# Reshaping a minibinder against an acyl carrier protein

The target was an acyl carrier protein from Streptomycetaceae.

Target sequence: MTIEHGTGTLRPVTAAVIEEILTTHAGVPAEALEGQLDTPLEELGVDSLAVLELEAVVADRHGLQVPEGAVGMGVNAIVDQLTAVEGGIG

Starting binder: SNRMKEEIAKKYLKKLIKALEKEAKKNIKRAIVKAARILQPILRILGEEEEEEDVEEALEEEDAEAVEKRLKKRIKRVLNRVKKRLQ

Predicted starting complex, target first:
Amino acid sequence: MTIEHGTGTLRPVTAAVIEEILTTHAGVPAEALEGQLDTPLEELGVDSLAVLELEAVVADRHGLQVPEGAVGMGVNAIVDQLTAVEGGIG
Amino acid sequence: SNRMKEEIAKKYLKKLIKALEKEAKKNIKRAIVKAARILQPILRILGEEEEEEDVEEALEEEDAEAVEKRLKKRIKRVLNRVKKRLQ
Repeated sequence: MTIEHGTGTLRPVTAAVIEEILTTHAGVPAEALEGQLDTPLEELGVDSLAVLELEAVVADRHGLQVPEGAVGMGVNAIVDQLTAVEGGIG
Repeated sequence: SNRMKEEIAKKYLKKLIKALEKEAKKNIKRAIVKAARILQPILRILGEEEEEEDVEEALEEEDAEAVEKRLKKRIKRVLNRVKKRLQ
């Protein structure tokens, strides 16, 4: 990728952003996410309310929609889809 | 766009009602607290500022079923406002 800072005012969604939302807003213990960024959220004990809070916060803060079926995805996969929509489709 | 934000909020409000009902069967107090928290970013998507009810305090003073009913009624009221704006 040769485009970095000059592409406009981007605030990319990163794994750290998703982790922060899960731990701070959705009540997921930080230790549950440690080394588990590829583990589907449902396997980490993340319930439907926690996934919905993630969806709502991402929509509020970043204007993006978390993909349907995110509960079956790991944090890295969610980030990949969100960044693909933001940068690739636009 | 304002319409896109309202469509997103409508989707999430519907999901919230369903998730609250489902999770309340497992742990009603936890479900109430989480649903009340989730309502806040949805309201921010809509640009609506409503005074947040302290559901944790309410749960100390009232039956959890009564608190759940009141919260569900509030969520449905917001949903109805969004549906009217989308018409």

All structures and binding outcomes here were computed rather than measured, so however plausible, they remain predictions.

## Round 1: I8V, K10E, E68M

On the binder's first helix, I8 rested against target Q65. Binder K10, on the same helix, and binder E68, on helix 4, had no lasting contact with the target. Against the starting design, I8V with K10E and E68M likely won on predicted binding, and this variant became the working design.

V8 still touched Q65, while E10 and M68 stayed off the interface. Binder A19 and E23 gained contacts with target S48, and binder P41 lost target V57. These small shifts did not reveal which substitution helped.

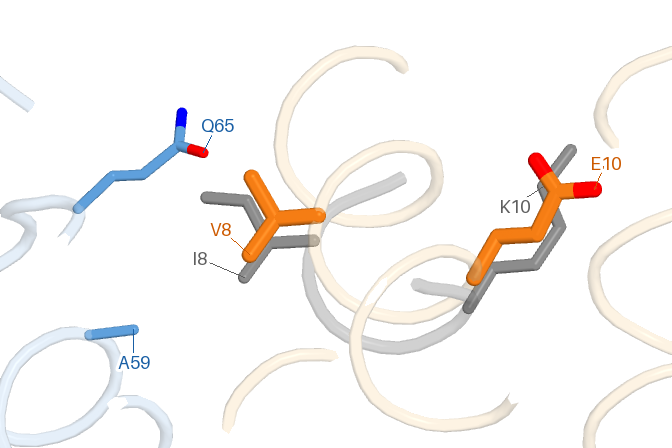
I8V and K10E with target A59 and Q65, showing old side chains in gray, new ones in orange and target residues in blue. Only one of the repeated predictions is pictured each time, with dashes for its possible hydrogen bonds; a bond that most other predictions lack is treated as absent in the text.

## Round 2: K5R, P41I

Binder K5, on helix 1, had no steady partner, whereas P41, on helix 2, lay against target A56 and D60. The computed verdict on K5R with P41I was a gain, and both entered the working design.

I41 kept those contacts and added target V57; R5 remained unengaged. Isoleucine offers more hydrophobic surface and restores the backbone hydrogen bond that proline denies a helix, so P41I seemed the likelier contributor, though it was not tested alone.

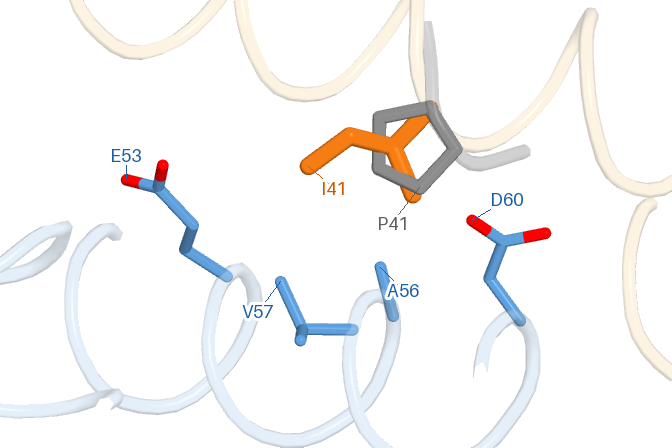
P41I with target E53, A56, V57 and D60.

## Round 3: A19Y, I45N

Binder A19, on helix 1, sat against target S48 and L49, and I45, on helix 2, against target D60. Versus the working design, the A19Y and I45N variant was predicted to be the weaker binder and was dropped.

Y19 additionally reached target L52, and N45 still met D60. Binder K22 gained a hydrogen bond to S48, but binder Y12 lost target A59. The ring may have crowded a spot suited to alanine, or asparagine, a poor helix former, may have unsettled helix 2.

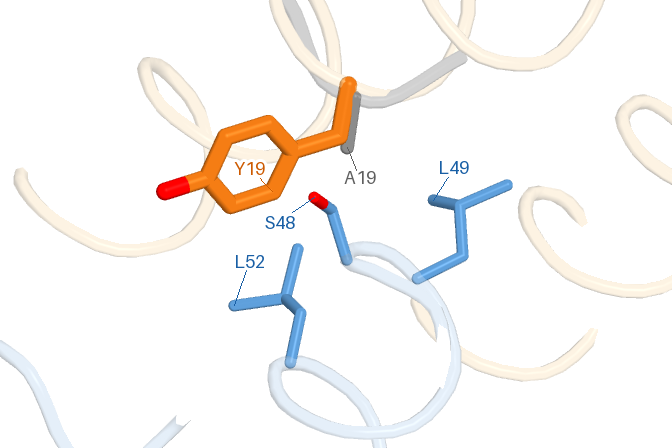
A19Y with target S48, L49 and L52.

## Round 4: L16M, I45Q

Binder L16, on helix 1, touched target L52, and I45 leaned on target D60. Modelled binding after L16M and I45Q was much weaker, so the working design stood.

Both new side chains kept their partners. Binder E23 settled against target S48, while I41 lost target V57, changes that hardly explained so large a loss. A polar residue at binder position 45 had now accompanied two losses, hinting that hydrophobic bulk mattered there.

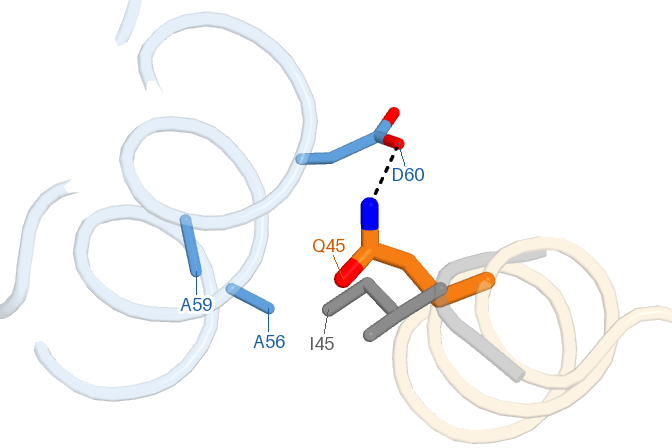
I45Q with target A56, A59 and D60.

## Round 5: I38K, R44Y

On binder helix 2, I38 nestled among target L49, L52 and E53, and R44 formed a salt bridge with target D60. With I38K and R44Y, binding was expected to be far weaker than the working design's, and neither was kept.

The variant could not be placed reliably on the target, leaving its contacts unknown. Burying a lysine's charge beside two leucines was probably costly, even with E53 nearby, and tyrosine could not replace arginine's charge.

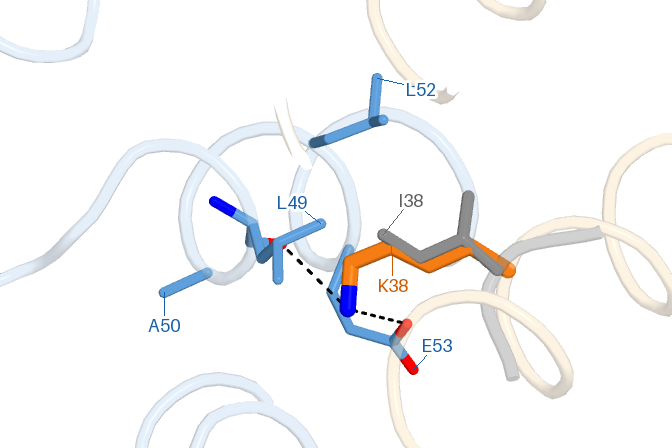
I38K with target L49, A50, L52 and E53.

## Round 6: K29R, Q40E

Neither K29 nor Q40, both on binder helix 2, engaged the target consistently. My reading of the prediction was that K29R with Q40E left binding about unchanged, and the working design stayed as it was.

R29 and E40 found no steady partners either, as seemed reasonable for polar exchanges outside the contact surface.

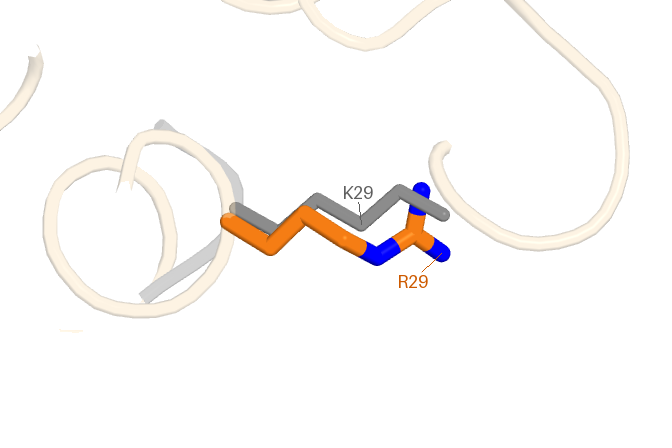
K29R, with no target residue near enough to be drawn.

## Round 7: K22E, A31R

Binder K22, on helix 1, only grazed target S48, and A31, on helix 2, just brushed target L49. Against the working design, K22E with A31R likely lost on predicted binding and was set aside.

E22 had no stable contact. R31 and binder L20 now lay against L49, and binder K34 hydrogen-bonded to the backbone of target A26. However, binder A19 lost S48, and E23 lost both its packing against target D47 and its bond to the S48 backbone. The arginine may have nudged helix 1 aside, or the added negative charge may have suited this acidic target poorly.

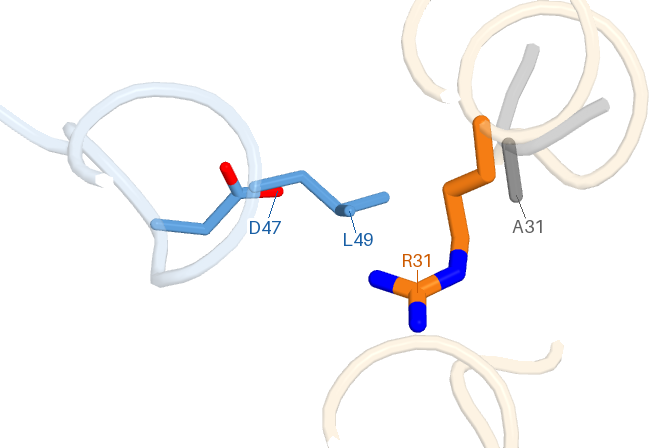
A31R with target D47 and L49.

## Round 8: Y12F, R30K, I38M

Binder Y12, on helix 1, spread across target L52, E55, A56 and A59. On helix 2, R30 skimmed target D47 and I38 met target L49, L52 and E53. For Y12F, R30K and I38M together, the computed verdict was a large loss, and none was retained.

F12 preserved the tyrosine's contacts, and K30 had no steady partner. M38 traded L49 for A56, while binder K11 lost its hydrogen bond to target Q65 and I41 lost target V57. I suspected that flexible methionine fitted less snugly than isoleucine, though its effect was not isolated.

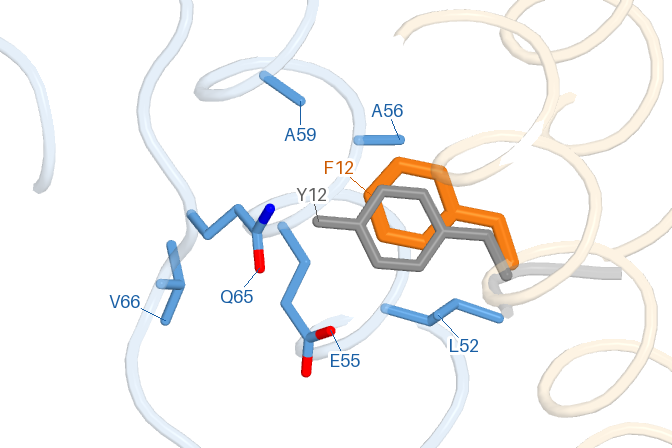
Y12F with target L52, E55, A56, A59, Q65 and V66.

## Round 9: E23I, I38E

Binder E23, on helix 1, hydrogen-bonded to the side chain and backbone of target S48 and touched L49 and the like-charged D47. Binder I38 occupied the target's L49, L52 and E53 patch. Predicted binding after E23I and I38E was far weaker, and the pair was discarded.

No trustworthy arrangement of the complex emerged. E23I removed a possible repulsion but also the group that bonded to S48, while I38E presumably forced an acid between the target's leucines and its E53.

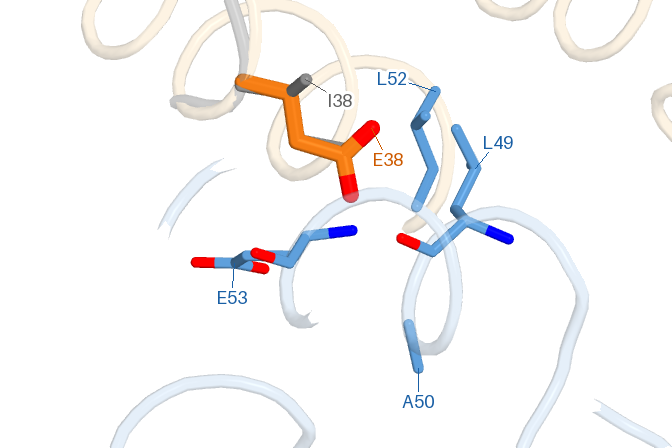
I38E, with the variant laid onto the earlier design's pose beside target L49, A50, L52 and E53.

## Round 10: K34H, R37H, I38H

Along binder helix 2, K34 paired with target D47 and touched L49, R37 paired with target E53 and bonded to the H25 backbone, and I38 contacted target L49, L52 and E53. With K34H, R37H and I38H, binding was expected to fall far below that of the working design, which was retained.

The binder's placement was too uncertain to assign contacts. Histidine, short and mostly neutral, probably could not sustain either salt bridge or mimic isoleucine's hydrophobic shape.

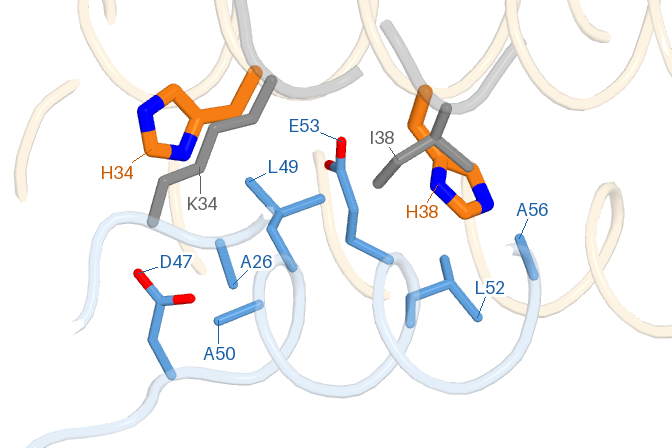
K34H and I38H with target A26, D47, L49, A50, L52, E53 and A56.

## Round 11: L20W, A35I

Binder L20, on helix 1, and A35, on helix 2, each made only glancing contact with target L49. Going by the prediction, L20W with A35I weakened binding, so neither was carried forward.

I35 now pressed against L49, but W20 had no steady partner. Binder A19 lost target S48 and L49, and E23 lost its bond to the S48 backbone. As in round 7, extra bulk near L49 may have displaced helix 1.

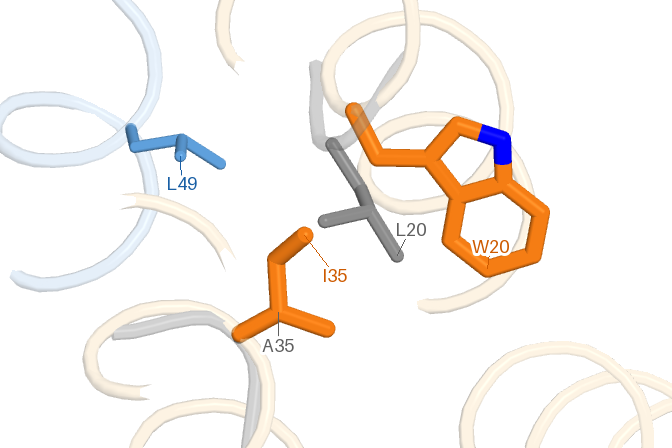
A35I and L20W with target L49.

## Round 12: E23L, I38N

Binder E23 held target S48 by hydrogen bonds and touched D47 and L49, while I38 lay on target L49, L52 and E53. Against the working design, E23L with I38N likely lost heavily on modelled binding and was rejected.

L23 kept D47 and L49 but could not bond to S48. N38 touched L52 and E53 and hydrogen-bonded to the L49 and E53 backbones. Binder Y12 gained a bond to the target's E55 backbone and I45 reached target A56, while K11 lost its bond to target Q65. The new polar contacts apparently did not repay the loss of hydrophobic burial, the S48 bonds, or both.

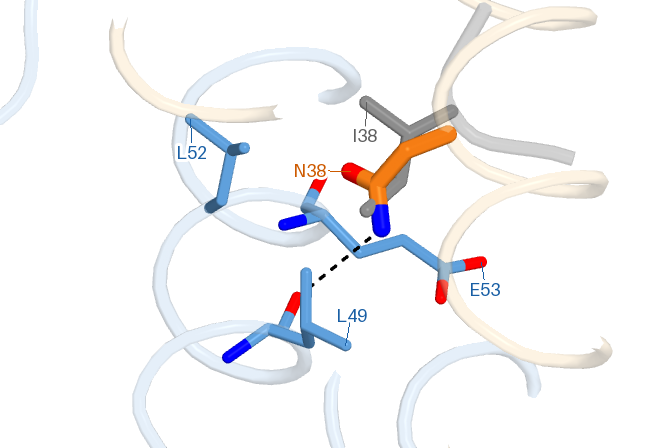
I38N with target L49, L52 and E53.

## Round 13: V8I, L20F, K34R

Binder V8 touched target Q65, L20 grazed target L49, and K34 bridged to target D47 while lying along L49. The computed verdict on V8I, L20F and K34R was roughly neutral, and the working design was unchanged.

Each new residue reproduced its predecessor's contacts, although binder E23 lost its bond to the target's S48 backbone. Arginine seemed an adequate stand-in for lysine, being similarly long and positive. The tie also hinted that valine at position 8 was not essential.

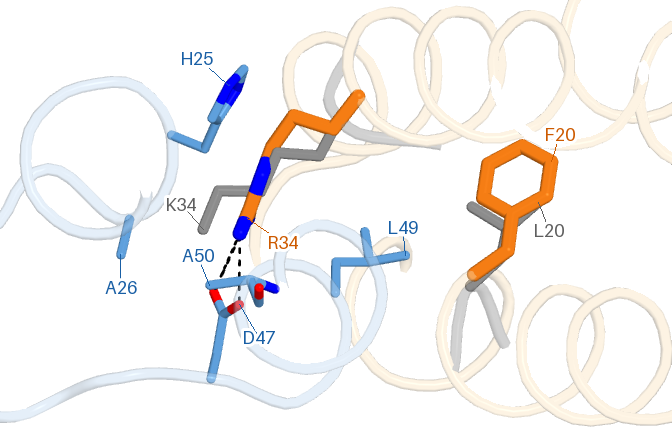
K34R and L20F with target H25, A26, D47, L49 and A50.

## Round 14: L20H, K34Y, I38L

These binder positions converged on target L49: L20 marginally, K34 while pairing with target D47, and I38 while also touching target L52 and E53. Versus the working design, the L20H, K34Y and I38L variant was predicted to be much the weaker binder and went no further.

No dependable binding mode was found. Tyrosine removed a charge, histidine may have disturbed the binder's own packing, and leucine branches differently from isoleucine; any of these could have contributed.

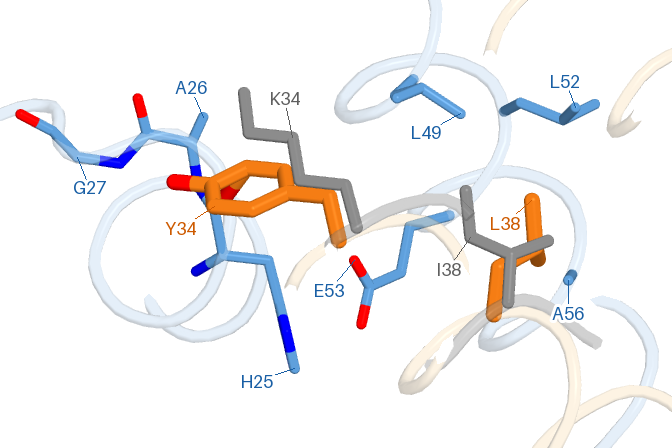
K34Y and I38L with target H25, A26, G27, L49, L52, E53 and A56.

## Round 15: Y12I, K34Y, R44Y

Binder Y12 covered target L52, E55, A56 and A59, while K34 and R44 paired with target D47 and D60, respectively. With Y12I, K34Y and R44Y, binding was expected to be weaker than the working design's, and none was adopted.

I12 reached only E55 and A56, Y34 touched target A26 and L49, and Y44 had no steady contact. Both salt bridges were gone, and binder I41 lost target V57. Yet the loss was milder than in rounds 5 and 14, which each shared one of these new tyrosines, pointing indirectly to position 38 in those rounds.

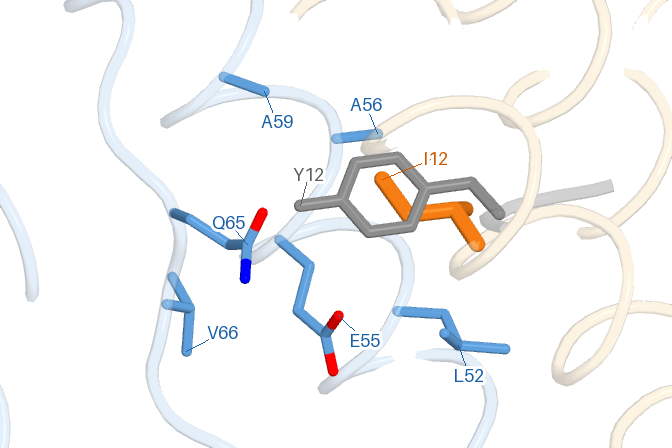
Y12I with target L52, E55, A56, A59, Q65 and V66.

## Round 16: Y12T, K22S

Binder Y12 spanned target L52, E55, A56 and A59, and K22 lay at the edge of target S48. I took the prediction to mean that Y12T with K22S weakened binding, and the working design remained.

T12 scarcely reached L52 and E55, and S22 had no lasting contact. Binder M4 picked up target G63, but K11 lost its bond to target Q65 and I41 lost target V57. Threonine was probably too small to cover the ring's footprint.

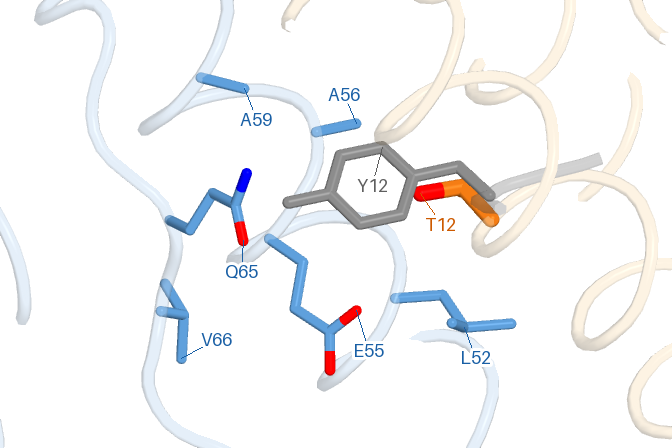
Y12T with target L52, E55, A56, A59, Q65 and V66.

## The final design and what the target wants

The best design came from round 2. It carried K5R, I8V, K10E, P41I and E68M and was predicted to bind far better than the start, with a confidently modelled interface.

Final binder: SNRMREEVAEKYLKKLIKALEKEAKKNIKRAIVKAARILQIILRILGEEEEEEDVEEALEEEDAEAVMKRLKKRIKRVLNRVKKRLQ

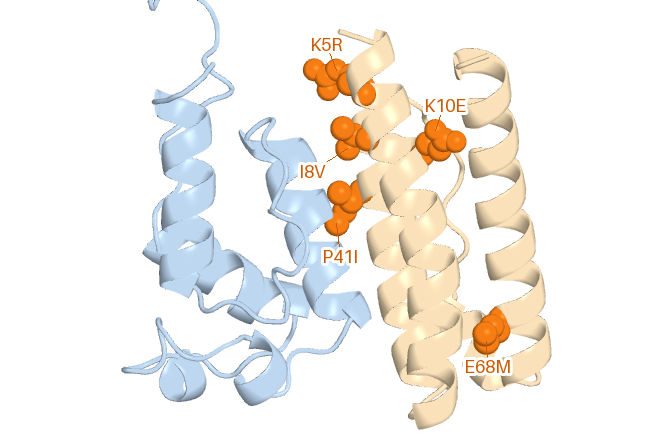
The final complex, with the target in pale blue, the binder in pale orange and side chains that differ from the start as orange spheres.

The predictions favored a hydrophobic face on binder helices 1 and 2, laid over target L49, L52, A56 and V57. Isoleucine at binder position 38 appeared central: every variant replacing it, even with leucine or methionine, fared far worse, although each carried other substitutions. Around it, the favored binder had a broad aromatic ring at 12, leucine at 16, a small residue at 19, and isoleucines at 41 and 45.

At the rim, the predictions favored positive side chains facing the target's acids: binder K11 with E68, K15 with E55 and E68, lysine or arginine at 34 with D47, R37 with E53, and R44 with D60. Binder E23 supplied hydrogen bonds to target S48.

They disfavored variants that put polar residues in the hydrophobic face, shrank position 12, gave up salt bridges, or added bulk near target L49 at binder positions 19, 31 or 35, even when the larger side chain made a new contact.